Mutations in an antibody Fv against an HPP family protein

Target, an HPP family protein from Alcanivoracaceae: MKRIPAISALMTPFPWHLEASGTVAQARTLMMRQGIHHLPVTDSEHQVIGLVTLAALPDTPDALVDWVETVPCVDAHMRADQVLEMMAESHQSVVVIVHHDRLAGIFTWTDVCERFADHLREPFLPPDGDDAA

Starting Fv, with the heavy and light chains each numbered sequentially: VH: EVKLVESEGGLVQPGSSMKFSCTASGFTKELAIEAWVRQVPGKGLEWVANILVAFDVIDYLDSLKSRFIISRDNAKNILYLQMSSLKSEDTATYYCARAEEHGLFQYWGQGTTLTVSS VL: DIVMTQSQKFMSTSVGDRVSVTCKASQNINNNLAWYQQKPGQSPKALIYSADKRLSGVPDRFTGSGSGTDFTLTINNVQSEDLAYFCQQFKRRKFTFGGGTKLEIK

This is the structural model for those sequences.
Amino acid sequence: MKRIPAISALMTPFPWHLEASGTVAQARTLMMRQGIHHLPVTDSEHQVIGLVTLAALPDTPDALVDWVETVPCVDAHMRADQVLEMMAESHQSVVVIVHHDRLAGIFTWTDVCERFADHLREPFLPPDGDDAA
Amino acid sequence: EVKLVESEGGLVQPGSSMKFSCTASGFTKELAIEAWVRQVPGKGLEWVANILVAFDVIDYLDSLKSRFIISRDNAKNILYLQMSSLKSEDTATYYCARAEEHGLFQYWGQGTTLTVSS
Amino acid sequence: DIVMTQSQKFMSTSVGDRVSVTCKASQNINNNLAWYQQKPGQSPKALIYSADKRLSGVPDRFTGSGSGTDFTLTINNVQSEDLAYFCQQFKRRKFTFGGGTKLEIK
Repeated sequence: MKRIPAISALMTPFPWHLEASGTVAQARTLMMRQGIHHLPVTDSEHQVIGLVTLAALPDTPDALVDWVETVPCVDAHMRADQVLEMMAESHQSVVVIVHHDRLAGIFTWTDVCERFADHLREPFLPPDGDDAA
Repeated sequence: EVKLVESEGGLVQPGSSMKFSCTASGFTKELAIEAWVRQVPGKGLEWVANILVAFDVIDYLDSLKSRFIISRDNAKNILYLQMSSLKSEDTATYYCARAEEHGLFQYWGQGTTLTVSS
Repeated sequence: DIVMTQSQKFMSTSVGDRVSVTCKASQNINNNLAWYQQKPGQSPKALIYSADKRLSGVPDRFTGSGSGTDFTLTINNVQSEDLAYFCQQFKRRKFTFGGGTKLEIK
């Protein structure tokens, strides 16, 4: 029997992030260098404060905390199908994954696209146990 | 300071089973990947399997997943590798390794040697 | 799966030389590449992460460069103890190592 995985099985672990004590310039530089569009922002205890998006950050010497936006956070044990439904219904291109309110991962439309592309490349093989059906 | 200590290696016959353990201590980060990486003498490194600690998400090298089982006792911080139907090609040094950031294995055990021969 | 290729298995060099070890990924991995050093009888030691970031305590004679699919570890002032170097990528919790490049010191 096939089980629906938790989002922890699909998320990107070790996401790039910055502490709220950082600057907008640091965040922009990090995102450009790593080719990412969304950056979680944490406190000094790794708890998620929110998110910044590269397109929304001006070139400014401002403190990063002034530009942090609220982001959907989901627990790492939440079922992946429920997370996908939530993203689709709320038009969210990114969710932050937490464990005990601490940053554990990130899951984006890019991740969805990559995993779906990989799915389409899988050889056409019978599902496990389909010979029994 | 993070420390990884593997169990002792051994000499076994083909078709046998063997189980390695690795005790981890000194870490403060809850999110980590703990892995087994092996090395045939004089050859390169080969990732065998890993587990995303806290969530028990497991991945294997595809060619080994029918014979090897990774597991972890999260209360004791002991990583295991159960190997069955061993072949001579499984002869290698097996390292326990831990990644806490950037997909980088910062921490390695000293290695434990498996010899599979008749 | 992403294949990591180190085309030079052995490289001859002398103490004090400058050597470049190359690594090629079968697909774009952005900057998600690490370099390791291994001395005989020892565990691998991490040198570089994110293609060009040295870990604390790693001498500046080690320089990482490249992005996308082509990466280079440059070793200036080769020491008699510089023996083997491996690249590694990480994507979706799977790891792939290059085959390694061993320096043969003349």

Every structure and every effect on binding described here is a computational prediction, not a measurement.

Step 1. Light S50L replaces a CDR-L2 serine that rests against target W16 and makes a backbone hydrogen bond with target R33. Predicted binding is reduced, so the starting design remains the baseline. Leucine still reaches W16, but the hydrogen bond is gone. The larger side chain probably shifts the loop out of position for that bond.

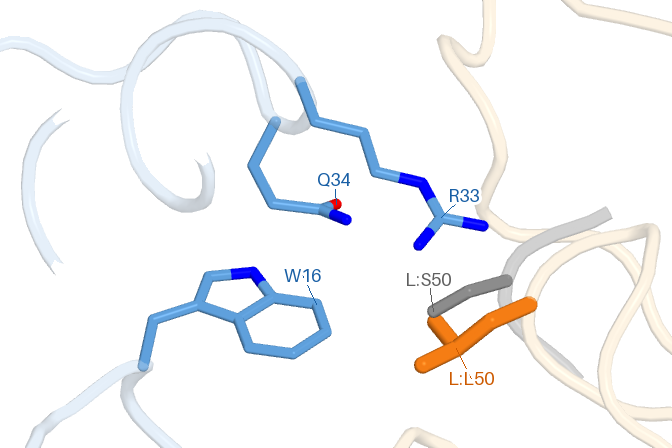
Light S50L, with the old side chain in gray, the new one in orange, and target W16, R33 and Q34 in blue. Here and below, any dashes link polar atoms that lie close in one sampled model; the text goes by what most predictions agree on, which may be fewer bonds.

Step 2. Heavy F55Q changes a CDR-H2 phenylalanine nestled among target S8, M11, A76, H77, H99 and A104. The variant ranks worse and is dropped. Glutamine keeps S8 and A76 and hydrogen-bonds to H99, but loses the rest. Elsewhere, heavy L31 leaves target F14, while heavy A54 meets H99 and light R92 pairs with target E114. These gains apparently cannot replace the packing of a broad aromatic ring.

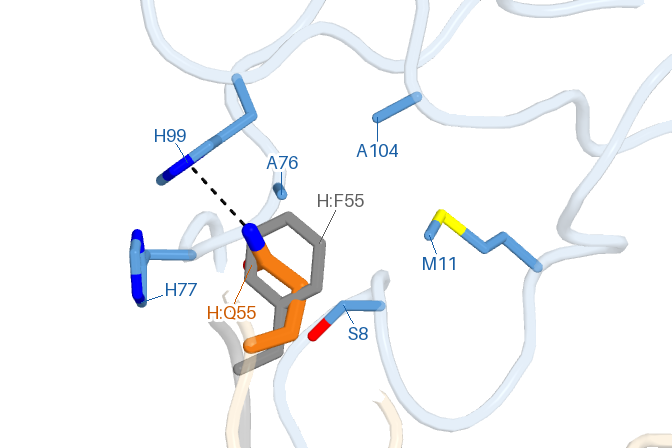
Heavy F55Q among target S8, M11, A76, H77, H99 and A104.

Step 3. Light R93Y alters a CDR-L3 arginine that contacts target A9 and P13, hydrogen-bonds to the A9 backbone, and lies near the like charge of target R115. Predicted binding is essentially unchanged, and arginine stays. Tyrosine keeps the packing, bonds to the target S8 backbone instead and removes the charge conflict. Light K91 gains a salt bridge to target E114, but heavy F55 loses target M11 and light F90 loses target F14, so gains and losses may cancel.

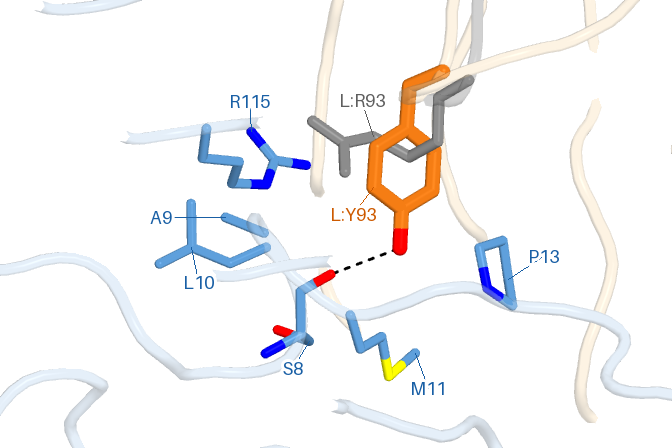
Light R93Y with target S8, A9, P13 and R115.

Step 4. Heavy A54P replaces a CDR-H2 alanine that only grazes target H77 and H99. This design is predicted to bind more tightly and becomes the baseline. Proline settles against H99, although light F90 loses contact with target F14. The ring adds nonpolar surface, and its restricted backbone may also steady the loop that presents heavy F55.

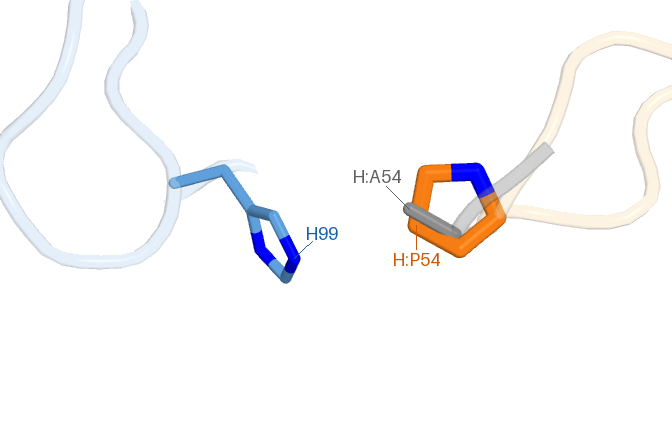
Heavy A54P beside target H99.

Step 5. Heavy F55S puts serine in place of the ring that now contacts target S8, M11, A76, H77 and H99. The result is expected to be a far weaker binder, and phenylalanine is kept. Serine merely brushes S8 and H77. Contacts also shift at target F14, which loses heavy L31 and gains heavy A99 and light F90. Most likely, so small a side chain leaves the ring's space unfilled.

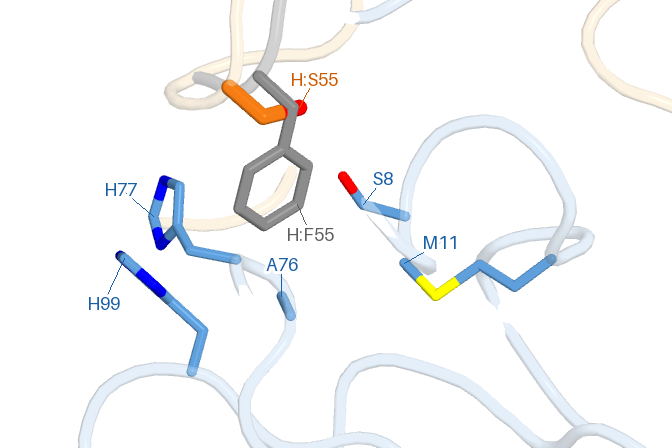
Heavy F55S among target S8, M11, A76, H77 and H99.

Step 6. Light N31M changes a CDR-L1 asparagine that hydrogen-bonds to the backbone of target R33. Predicted binding improves, and the mutation joins heavy A54P in the baseline. Methionine gives up the bond and lies against R33, while light N30 gains contact with target Q34 and light K53 stops packing against R33. A flexible nonpolar chain may suit the arginine's aliphatic stem, offering more than a hydrogen bond that competes with water.

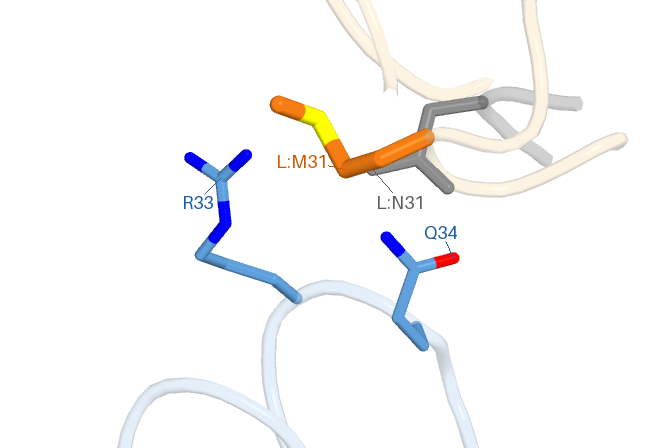
Light N31M next to target R33 and Q34.

Step 7. Light K91Y replaces a CDR-L3 lysine in marginal contact with target E114. It ranks about level with the baseline and is not carried forward. Tyrosine forms a hydrogen bond to E114, which perhaps only makes up for the lysine's loose electrostatic attraction.

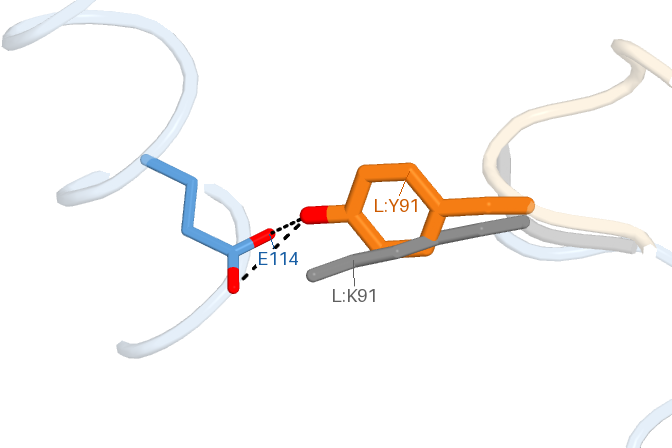
Light K91Y near target E114.

Step 8. Heavy I33M swaps out a CDR-H1 isoleucine that leans on target F14. The prediction shows little change in binding, so isoleucine remains. Methionine also contacts F14, while light R92 trades packing against target R115 for a salt bridge with target E114. Either hydrophobic side chain seems able to cover this part of the F14 ring.

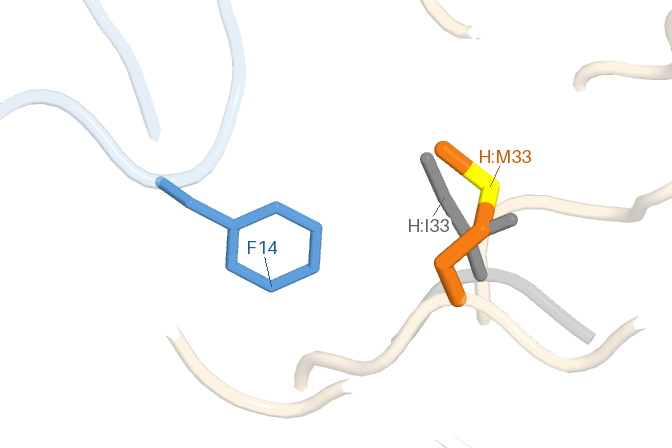
Heavy I33M beside target F14.

Step 9. Heavy P54H exchanges the CDR-H2 proline that sits against target H99. The variant is predicted to bind more weakly, and the baseline keeps proline. Histidine finds no stable partner on the target. Nearby, heavy L52 loses target P13 and heavy F55 loses target M11, which suggests that a bulkier residue without proline's backbone constraint unsettles the surrounding loop.

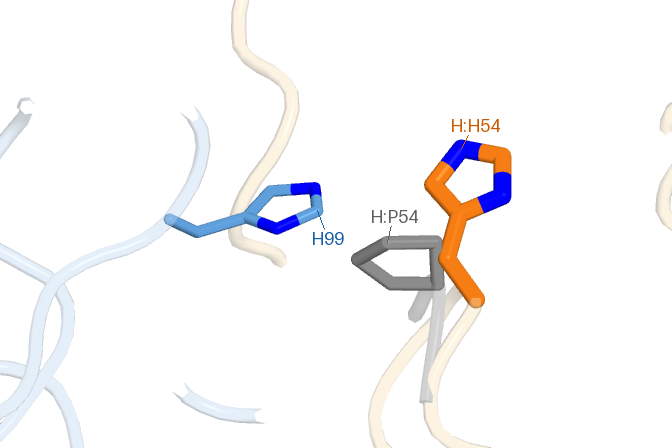
Heavy P54H with target H99.

Step 10. Light K53P replaces a CDR-L2 lysine whose positive charge lies close to that of target R33. Predicted binding holds steady, and the baseline stands. Proline removes the like charge but hardly reaches R33, and light N30 no longer packs against target Q34. Any repulsion may be mild, or its relief may be offset by the lost contact.

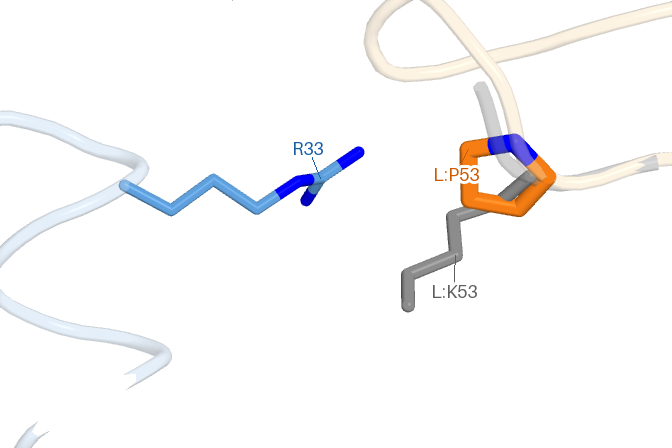
Light K53P near target R33.

Step 11. Heavy F55N substitutes asparagine for the CDR-H2 ring that touches target S8, M11, A76, H77 and H99. The design ranks far worse and is set aside. Asparagine retains only S8, and heavy L52 loses target P13. New contacts from heavy E30, heavy A99 and light R92 do not compensate. All three polar replacements point to a need for bulk and nonpolar surface, with glutamine perhaps costing least because it reaches farthest.

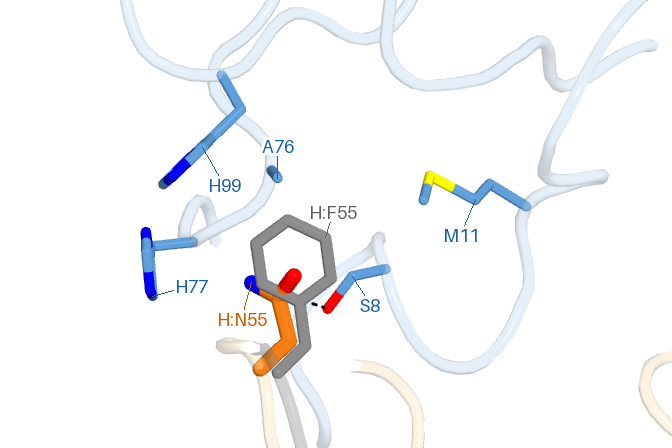
Heavy F55N among target S8, M11, A76, H77 and H99.

Step 12. Light K53D reverses the charge of the CDR-L2 lysine near target R33. It is expected to be neither a stronger nor a weaker binder, so lysine stays. Aspartate does form a salt bridge with R33. Since positive, neutral and negative residues all rank alike here, the charge may be screened by water, or R33 may already be well served by light D52.

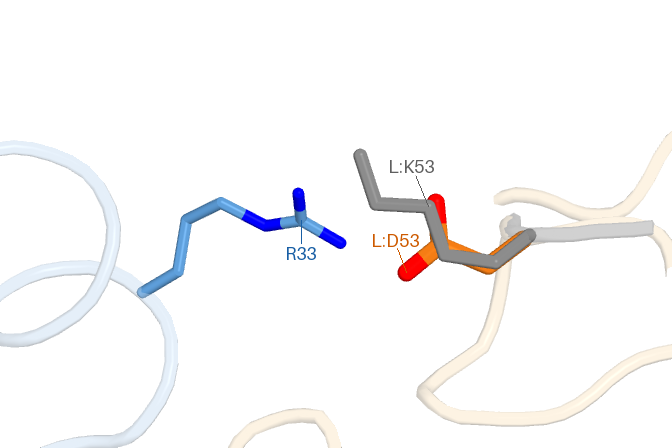
Light K53D beside target R33.

Step 13. Heavy V57N changes a CDR-H2 valine in contact with target A9. Predicted binding is about the same, and valine is retained. Asparagine touches both A9 and target S8, and hydrogen-bonds to the latter. Light R93 also gains contacts with these two residues, while light R92 loses its packing against target R115. The cost of stripping water from the amide may absorb the gain.

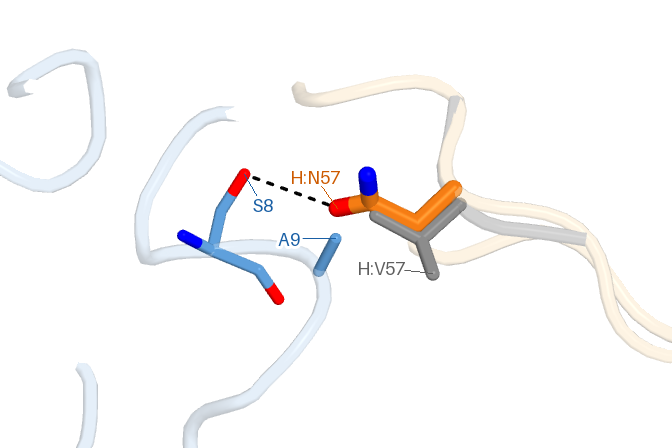
Heavy V57N with target S8 and A9.

Step 14. Light K91R puts arginine in place of the CDR-L3 lysine that skims target E114. The variant ranks alongside the baseline and is not adopted. Arginine makes a salt bridge with E114, and the contacts alone do not explain why this brings no benefit.

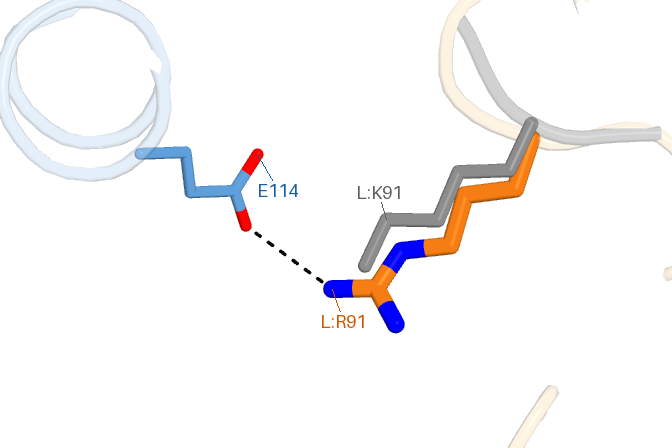
Light K91R next to target E114.

The best design overall carries heavy A54P and light N31M and is predicted, with a confidently modelled interface, to bind more tightly than the start: VH: EVKLVESEGGLVQPGSSMKFSCTASGFTKELAIEAWVRQVPGKGLEWVANILVPFDVIDYLDSLKSRFIISRDNAKNILYLQMSSLKSEDTATYYCARAEEHGLFQYWGQGTTLTVSS VL: DIVMTQSQKFMSTSVGDRVSVTCKASQNINMNLAWYQQKPGQSPKALIYSADKRLSGVPDRFTGSGSGTDFTLTINNVQSEDLAYFCQQFKRRKFTFGGGTKLEIK

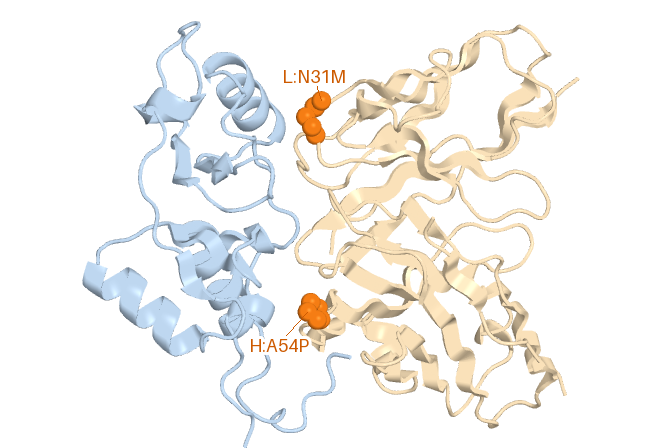
The whole final complex, with the target in pale blue, the binder in pale orange, and the side chains from heavy A54P and light N31M as orange spheres.

Against this target, the predictions favor close packing over added polar contacts. The clearest preference is for a large aromatic side chain at heavy 55, where phenylalanine spans target S8, M11, A76, H77 and H99. Polar replacements, especially short ones, are best avoided. Beside it, heavy 54 favors a compact, rigid proline against H99 over alanine or histidine. Around target R33, the models prefer methionine to asparagine at light 31, and a small serine with its hydrogen bond to leucine at light 50.

The final model also covers target F14 with hydrophobic residues (heavy L31, heavy I33 and light F90), and methionine serves about equally well at heavy 33. Heavy H102 lies against target W16, while light D52 and light R92 form salt bridges with target R33 and D118, respectively, although no mutation tests those three binder residues. New hydrogen bonds or salt bridges at light 53, light 91 and heavy 57 leave predicted binding about where it is, as does removing a like charge at light 53 or light 93. What the predictions reward is a snug CDR-H2 against the target's H99 patch, together with nonpolar contact at its R33.